# Side-chain chemistry at an antibody interface with a bacterial ATP-binding protein

The target is a bacterial ATP-binding protein: MIQIIYGSKGSGKTKKIVELANTLAPNAKGVVVYLDRTNHRMHDLDRNIRLVDAGHYGLKTQQEVLAFVKGMLAANYDIELVFVDGLTRLLDCNISELKDFYDGIDELSNEFGIKFVITASGAKEELPEFIARYVND

The starting antibody Fv, numbered sequentially along each chain, is: VH: QVQLVETGGGLVQPGGSLRLSCEASEITSDPYFETWVRQAPGKGLEWVSLIIPERPPSLSDSLKGRFTVSRDNSKNTMNLEMNSLRAGDTAVYYCARGYLKEPWGMSVWGQGTTVTVSS VL: AIQLTQSPSSLSASVGDRVTITCQATHDLLRMLNWYQQKPGKAPKLLIYDASKLHTGVPSRFSGSGFGTTFTFTISSLQPEDIATYFCHQDFSRSQIFGPGTKVEIK

This is the structural model for those sequences.
């Protein structure tokens, strides 16, 4: 299952996804991963959350991020939840360019039974159709 | 359509043990989870455990140490081992299945098996 | 831990009435909330998943809405066969938490 926290830059998406991760981590039965562009959130996250600094590993493309996530899930059966923040800034791209990424995440979600919560920046009227089903009204 | 059948319920004394089984009628290639959910007489639904094949099982915190859940894939069967049983464990025990894709939730339920803990 | 409450705990209504049940969560669930019907002596049956989506074969008089911490379940025109207890259920985490249920009866 994929859930997208969608909104304009500065609309509080990072605050929301950090709050969700911290709320759910104590209640999770498996591993909770927070994938971020930097390690800046280290002190804002529950200590049981595995923070992954994508910028540190040099991840720059959709294919690299997707392959990294696949490798992480294949290596650890106990991952339950994956939170993704800062993806559009990491990739320096528009959300409309991310169809292959979201299709790949959907496939991983179904195969591994992993729930994904992902922030995405954009105007309300510019919401791509391919992710609209993952966004809350 | 898959069917789930619970067996192994019965009358047991406090401190006793019991093993419940949930057999599924079909093998599927679709990813799924299976649960045990119990309901005490006149009460609501209480989650007991969840298992996803090839992943660590999950149990309710209040039942850890007394209950364990496992799956025997060769028999297409989920098992619940219940130990140190108490009067408060008296309930109908349902097994249920959900798929790891849309539609979400637990779409398949057994008819339940009754466990009575009484001296 | 995540907790769900439901209101009302019980209700009586006439055939044809609109019935509304509210589920409240202690934690933001986004849309990850489901609704079940349990008739007396029967196993629960999934009606609504993902807050608002109708499960296959469920009559269109049933509906759900909500997001975050507050969710609503509605029967647009109550029928005699709708006598049951209705449960909300969260599946955001592997912990499958249920609300306490709402008993619906016909006047």
């Amino acid at each position: 299952m994929i859930q997208i926290i969608y909104g304009s830059k500065g609309s509080g998406k990072t605050k929301k996804i950090v709050e969700l991760a911290n709320t759910l981590a104590p209640n999770a039965k498996g591993v909770v991963v927070y994938l971020d562009r930097t390690n800046h959130r280290m002190h804002d996250l529950d200590r049981n959350i595995r923070l992954v600094d994508a910028g540190h590993y040099g991840l720059k493309t959709q294919q690299e991020v997707l392959a990294f996530v696949k490798g992480m899930l294949a290596a650890n059966y106990d991952i339950e939840l994956v939170f993704v923040d800062g993806l559009t800034r990491l990739l320096d791209c528009n959300i409309s360019e991310l169809k292959d990424f979201y299709d790949g995440i959907d496939e991983l979600s179904n195969e591994f039974g992993i729930k994904f919560v992902i922030t995405a920046s954009g105007a309300k009227e510019e919401l791509p159709e391919f992710i609209a089903r993952y966004v809350n009204d | 359509q898959v069917q789930l059948v619970e067996t192994g319920g019965g009358l047991v004394q406090p401190g006793g043990s019991l093993r419940l089984s949930c057999e599924a009628s079909e093998i599927t290639s679709d990813p799924y989870f299976e649960t045990w959910v119990r309901q005490a007489p006149g009460k609501g639904l209480e989650w007991v455990s969840l298992i996803i094949p090839e992943r660590p099982p999950s149990l309710s915190d209040s039942l850890k140490g007394r209950f364990t859940v496992s799956r025997d894939n060769s028999k297409n069967t989920m098992n619940l081992e219940m130990n140190s049983l108490r009067a408060g464990d008296t309930a109908v025990y349902y097994c249920a299945r959900g798929y790891l894709k849309e539609p979400w939730g637990m779409s398949v339920w057994g008819q339940g098996t009754t466990v009575t803990v009484s001296s | 831990a995540i907790q769900l409450t439901q209101s009302p705990s019980s209700l009586s209504a006439s055939v044809g009435d609109r019935v509304t049940i509210t589920c409240q969560a202690t934690h933001d669930l986004l849309r990850m909330l489901n609704w079940y019907q349990q008739k007396p002596g029967k196993a629960p049956k999934l009606l609504i998943y993902d807050a608002s989506k109708l499960h296959t074969g469920v009559p269109s008089r049933f509906s759900g809405s909500g997001f975050g911490t507050t969710f609503t379940f509605t029967i647009s025109s109550l029928q005699p066969e709708d006598i049951a207890t209705y449960f909300c259920h969260q599946d955001f985490s592997r912990s499958q938490i249920f609300g306490p249920g709402t008993k619906v009866e016909i006047k």

All structures and binding outcomes described here are computational predictions, not measurements.

## Charged residues in the heavy and light loops

The first candidate carries heavy p.Arg55Lys. In the starting design, which serves as the initial template, this CDR-H2 arginine lies against target Phe112 and hydrogen-bonds to its backbone. The candidate is predicted to bind far more weakly and is set aside. It cannot be placed reliably on the target, so the lysine's contacts are unknown. Because the charge is conserved, the loss may reflect the reach, flat shape or multiple hydrogen-bond donors of arginine's guanidinium group.

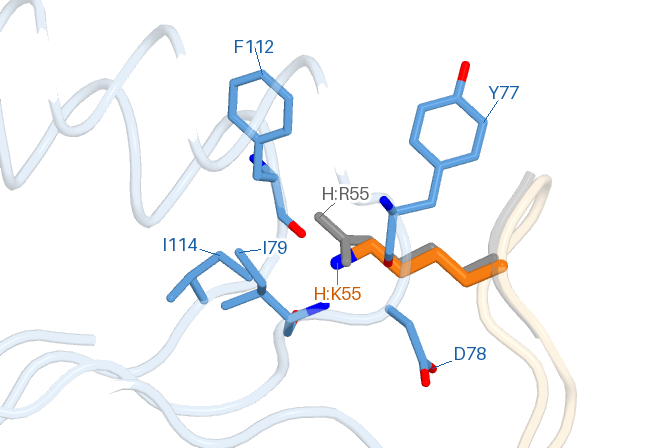
Heavy p.Arg55Lys is overlaid on the template's pose near target Tyr77 and Phe112, with the old side chain gray, the new one orange and target residues blue. The close-ups each come from a single predicted structure, whose polar contacts are dashed; the discussion ignores those that don't recur across predictions.

The next candidate combines light p.Asp28Ser and light p.Arg94Ile. Light Asp28 forms a salt bridge with target Lys16 and touches Leu20. Light Arg94 rests against target Lys29 and Glu80, pairs with Asp78, and hydrogen-bonds to the Ile79 backbone and, through its own backbone, to Glu80. Predicted binding is much weaker than the template's, again without a dependable pose. Removing two salt bridges at once is a plausible cause, although the share of each edit is unknown.

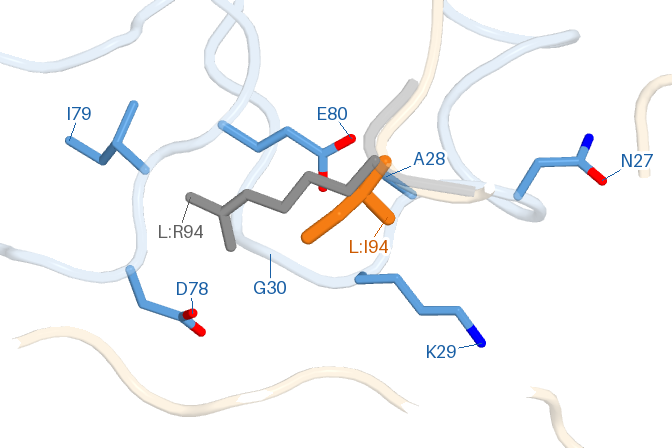
Light p.Arg94Ile is superimposed on the template's pose beside target Lys29, Asp78, Ile79 and Glu80.

Heavy p.Arg55Ser is then paired with light p.Asp50Lys, replacing the arginine at target Phe112 and a CDR-L2 aspartate that only grazes target Met1 and Gln3. This pair is predicted to bind more weakly. Heavy Ser55 hydrogen-bonds to the backbone of target Tyr77, and light Lys50 to that of target Arg133. Meanwhile, light Arg31 loses its own bond to Arg133, and light Leu30 and Met32 lose contact with target Val117 and Lys115, respectively. The new bonds apparently do not repay what is lost.

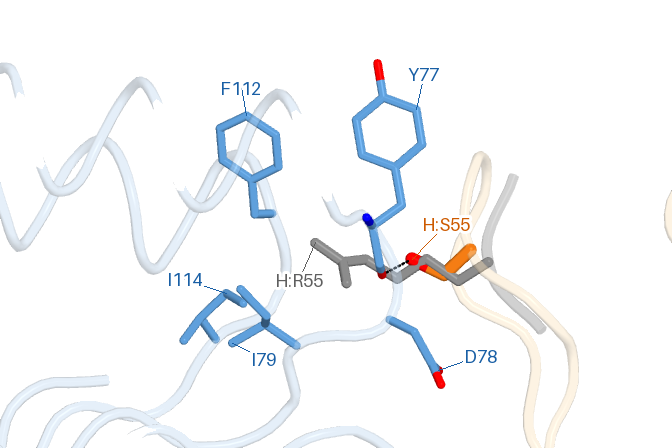
Heavy p.Arg55Ser is shown with target Tyr77, Asp78, Ile79 and Phe112.

Another candidate joins heavy p.Leu100Ile to light p.Arg94Gly. The CDR-H3 leucine sits against target Gly113, while the CDR-L3 arginine engages target Lys29 and Asp78 through Glu80. Weaker binding is predicted, and the starting design remains the template. The antibody shifts on the target: heavy Ile100 now meets target Lys29 and Glu80, light Gly94 makes a backbone-to-backbone hydrogen bond with target Asn27, and heavy Arg55 leaves target Phe112. The space and flexibility introduced by glycine may permit this rearrangement, but the isoleucine could also contribute.

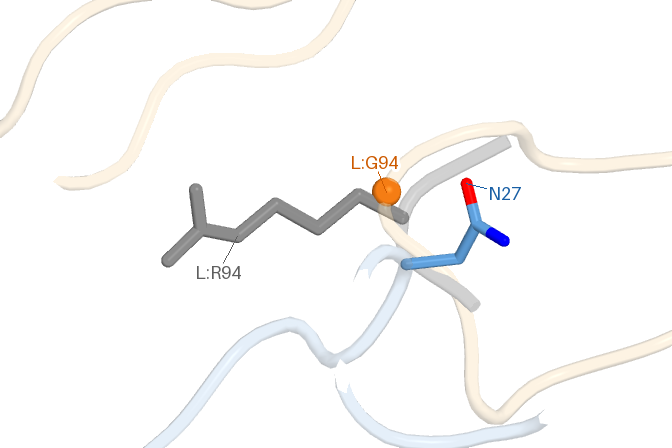
Light p.Arg94Gly appears beside target Asn27, with the template laid onto the candidate's pose.

## CDR-L3 beside target Asn27 and Glu80

Light p.Ser93Thr alters a serine that makes only glancing contact with target Asn27 and Glu80. The candidate is predicted to bind far more tightly and becomes the template. Threonine brushes the same two residues and also target Leu24, a difference too small to explain the size of the gain. Its branched side chain may steady the loop, or its extra methyl group may cover a little nonpolar surface.

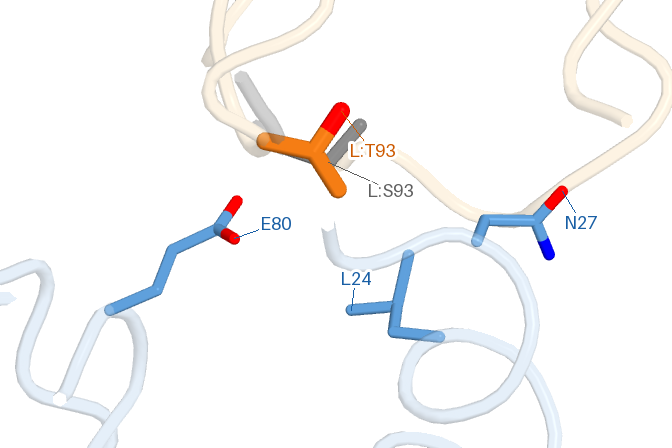
Light p.Ser93Thr is shown among target Leu24, Asn27 and Glu80.

On this new template, light p.Thr93Asp replaces the threonine that skims target Leu24, Asn27 and Glu80. The prediction is for much weaker binding, so threonine stays. The aspartate places a negative charge near target Glu80, and light Ile2 and His27 lose their hydrogen bonds to target Asn27, although Ile2 gains contact with target Leu24. Repulsion between the carboxylates probably unsettles this part of the interface.

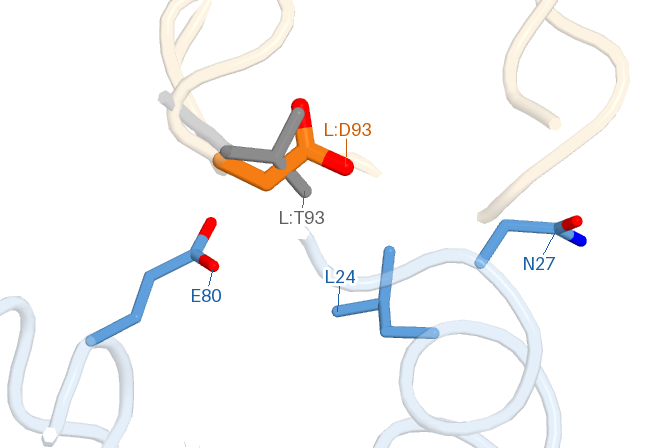
Light p.Thr93Asp is drawn with target Leu24, Asn27 and Glu80.

## CDR-H2 at target Tyr77 and Phe112

Heavy p.Arg55Tyr changes an arginine that, in the current template, lies against target Tyr77 and Phe112 and hydrogen-bonds to the Glu111 backbone. With tyrosine, the antibody is predicted to bind more weakly. The ring preserves both aromatic contacts but not the hydrogen bond. Together with the lysine result, this suggests that the site favors arginine's combination of a flat surface and well-placed donors over either charge or aromaticity alone.

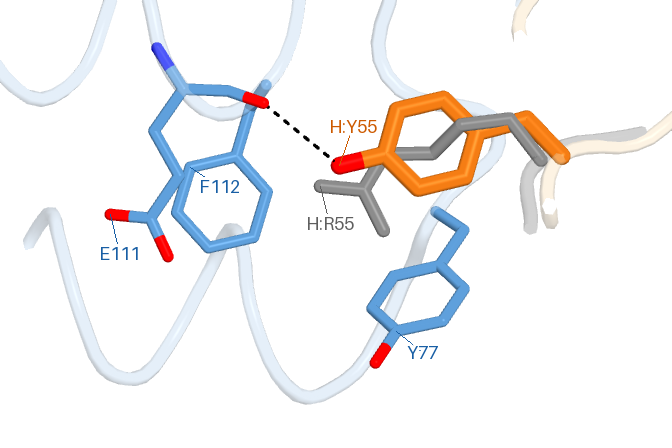
Heavy p.Arg55Tyr is shown beside target Tyr77, Glu111 and Phe112.

## The light chain across the target's strands and helices

Light p.Met32Ser and light p.Lys53Arg are introduced together. The CDR-L1 methionine contacts target Met1, Gln3 and Lys115, whereas the CDR-L2 lysine has no consistent partner. Tighter binding is predicted, and both edits join light Thr93 in the template. Light Ser32 hydrogen-bonds to target Gln3, and light Arg53 to the backbone of target Arg133. Light Arg31 gives up its bond to Arg133 and gains one from its backbone to Gln3, while heavy Lys101 reaches target Asn110. A better-distributed polar network may account for the gain, but neither edit can be credited alone.

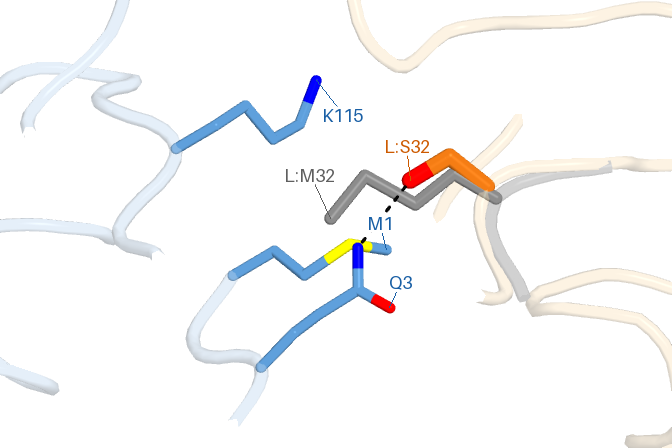
Light p.Met32Ser is shown with target Met1, Gln3 and Lys115.

Light p.Phe92Trp enlarges a CDR-L3 ring seated on the hydrophobic patch formed by target Leu24, Leu81 and Val117. This candidate is predicted to bind more weakly than the template. Tryptophan keeps target Leu24 and Val117 and adds Met1 and Lys115, but loses Leu81. The larger ring seems to fit the patch less well, even though it touches more residues.

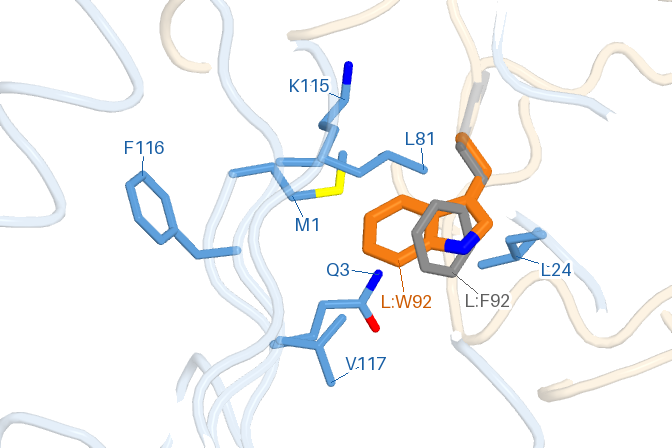
Light p.Phe92Trp is drawn amid target Met1, Leu24, Leu81, Lys115 and Val117.

In CDR-L1, light p.His27Val replaces a histidine that leans on target Thr23 and hydrogen-bonds to Asn27. Predicted binding is essentially unchanged, and the template keeps histidine. Valine makes only marginal contact with target Thr23, Leu24 and Asn27. The histidine's interactions therefore appear to add little, perhaps because water can satisfy the same polar groups.

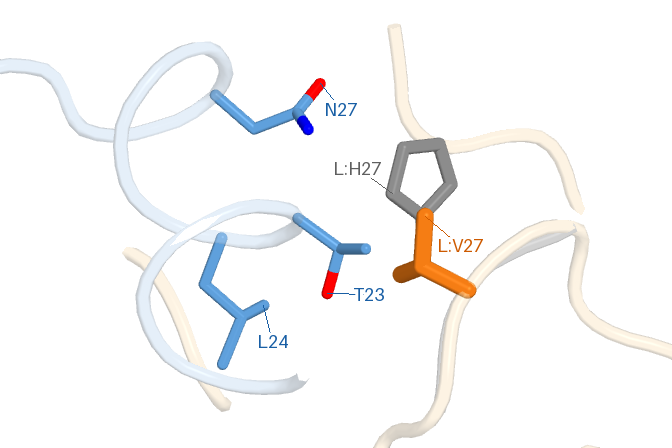
Light p.His27Val is shown alongside target Thr23, Leu24 and Asn27.

## CDR-L3 at the target's acidic loop

Light p.Arg94Phe exchanges the arginine that contacts target Lys29 and Glu80, pairs with Asp78 and bonds to the Ile79 backbone. The candidate is predicted to bind about as tightly as the template and is not carried forward. Phenylalanine loses the salt bridge and the Ile79 bond but retains the packing and the bond from its backbone to Glu80. Heavy Arg55 trades its packing against target Phe112 for bonds to the Tyr77 and Ile79 backbones. Covering this surface may matter more than charge, or heavy Arg55 may compensate. Isoleucine and glycine offer less reach, though their candidates also carry second edits.

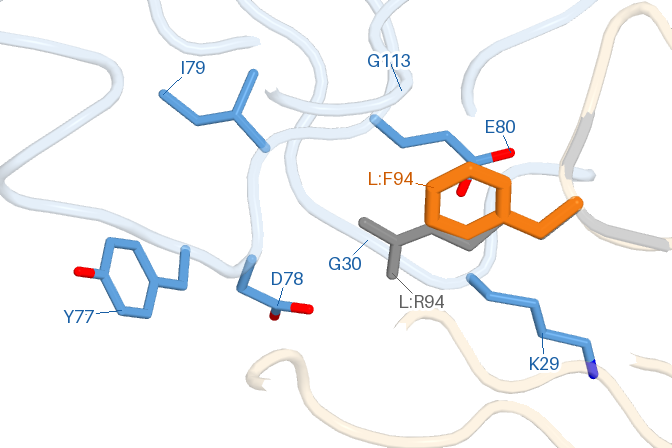
Light p.Arg94Phe is shown with target Lys29, Asp78, Ile79 and Glu80.

## Light-chain contacts at the target's C terminus and Asn27

Light p.Arg31Leu is combined with light p.Thr93Ser. The CDR-L1 arginine lies against target Gln3 and Asn136, hydrogen-bonds to Asn136 and the Tyr134 backbone, and bonds to Gln3 through its own backbone. The threonine now rests on target Asn27. Together, the edits give far weaker predicted binding. Light Leu31 keeps the backbone bond and touches Asn136 but cannot make side-chain hydrogen bonds, and light Ser93 only skims target Asn27 and Glu80. Both losses probably contribute, despite a new bond from the light Phe92 backbone to target Lys115.

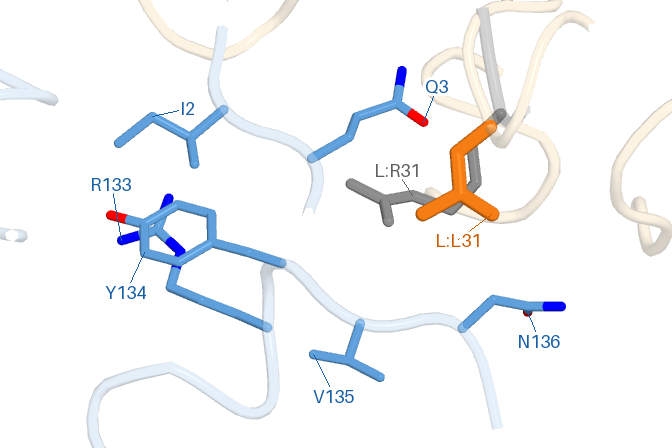
Light p.Arg31Leu is drawn near target Gln3, Tyr134 and Asn136.

Light p.Arg31Tyr changes only the arginine that links target Gln3, Tyr134 and Asn136. The resulting antibody is predicted to bind more weakly. Tyrosine maintains the packing and the backbone bond to Gln3, but the hydrogen bonds to Tyr134 and Asn136 disappear. Elsewhere, light Ser32 and Phe92 gain contacts with target Lys115, while light Arg94 parts from target Lys29 and Asp78, and heavy Lys101 from target Asn110. As with leucine, bulk appears not to substitute for arginine's hydrogen bonds.

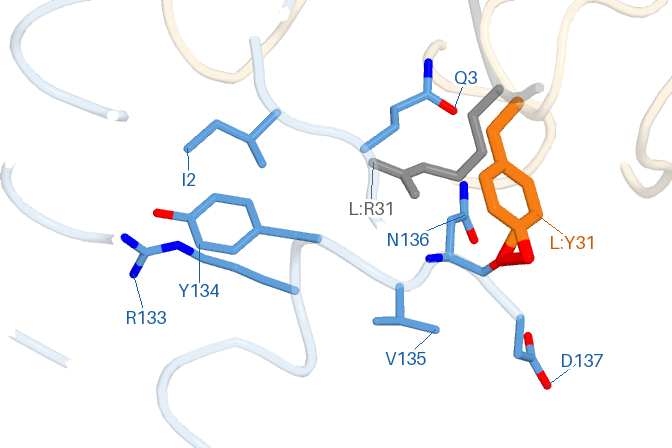
Light p.Arg31Tyr is shown with target Gln3 and the segment from Arg133 to Asp137.

Light p.Arg53Lys and light p.Thr93Ser restore two starting residues, replacing the arginine bonded to the backbone of target Arg133 and the threonine against target Asn27. Binding is predicted to weaken, and the template stands. Light Lys53 finds no lasting partner and light Ser93 makes only faint contact, although light Ala1 gains a backbone bond to target Asn27 and light Arg31 settles against target Tyr134. The earlier single edit at light position 93 suggests that losing threonine could suffice, leaving the separate value of light Arg53 unresolved.

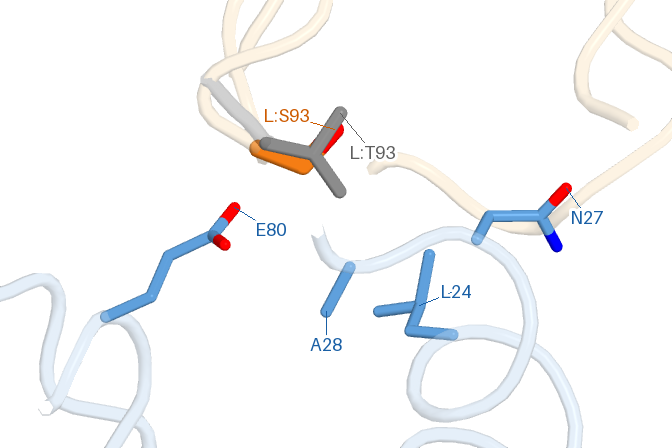
Light p.Thr93Ser is shown beside target Leu24, Asn27, Ala28 and Glu80.

## The interface as a whole

The best design carries light p.Met32Ser, p.Lys53Arg and p.Ser93Thr, and is predicted to bind far more tightly than the starting antibody: VH: QVQLVETGGGLVQPGGSLRLSCEASEITSDPYFETWVRQAPGKGLEWVSLIIPERPPSLSDSLKGRFTVSRDNSKNTMNLEMNSLRAGDTAVYYCARGYLKEPWGMSVWGQGTTVTVSS VL: AIQLTQSPSSLSASVGDRVTITCQATHDLLRSLNWYQQKPGKAPKLLIYDASRLHTGVPSRFSGSGFGTTFTFTISSLQPEDIATYFCHQDFTRSQIFGPGTKVEIK

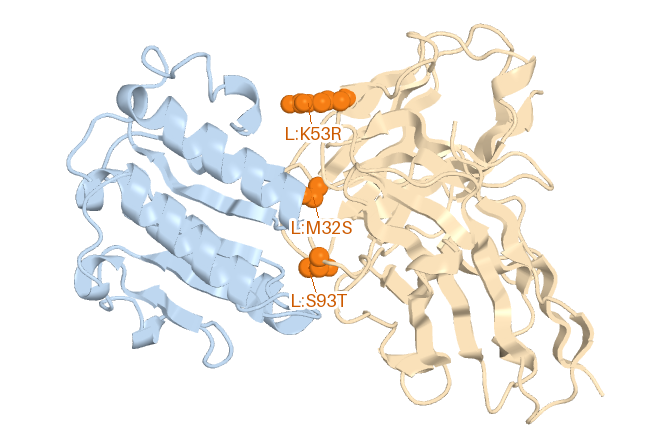
The final complex is shown with the target pale blue, the antibody pale orange and the side chains that differ from the start as orange spheres.

The predictions favor a light chain that surrounds a hydrophobic contact with polar ones. Light position 92 prefers phenylalanine to tryptophan on target Leu24, Leu81 and Val117, and small, neutral, branched threonine at light position 93 gives the clearest single gain. Light Ser32 and Arg53 are favored as a pair, bonding to target Gln3 and Arg133. Arginine is preferred at light position 31 and heavy position 55, where it both packs against the target and donates hydrogen bonds to its backbone.

Light position 94 accepts arginine or phenylalanine, both large enough to cover target Lys29 and Glu80, and light position 27 tolerates histidine or valine. The predictions disfavor a negative charge at light position 93 beside target Glu80, a larger ring at light position 92, and every tested replacement of light Arg31 or heavy Arg55. Less certainly, because the evidence comes from paired edits, they also argue against shrinking light position 94 or removing the salt bridge between light Asp28 and target Lys16.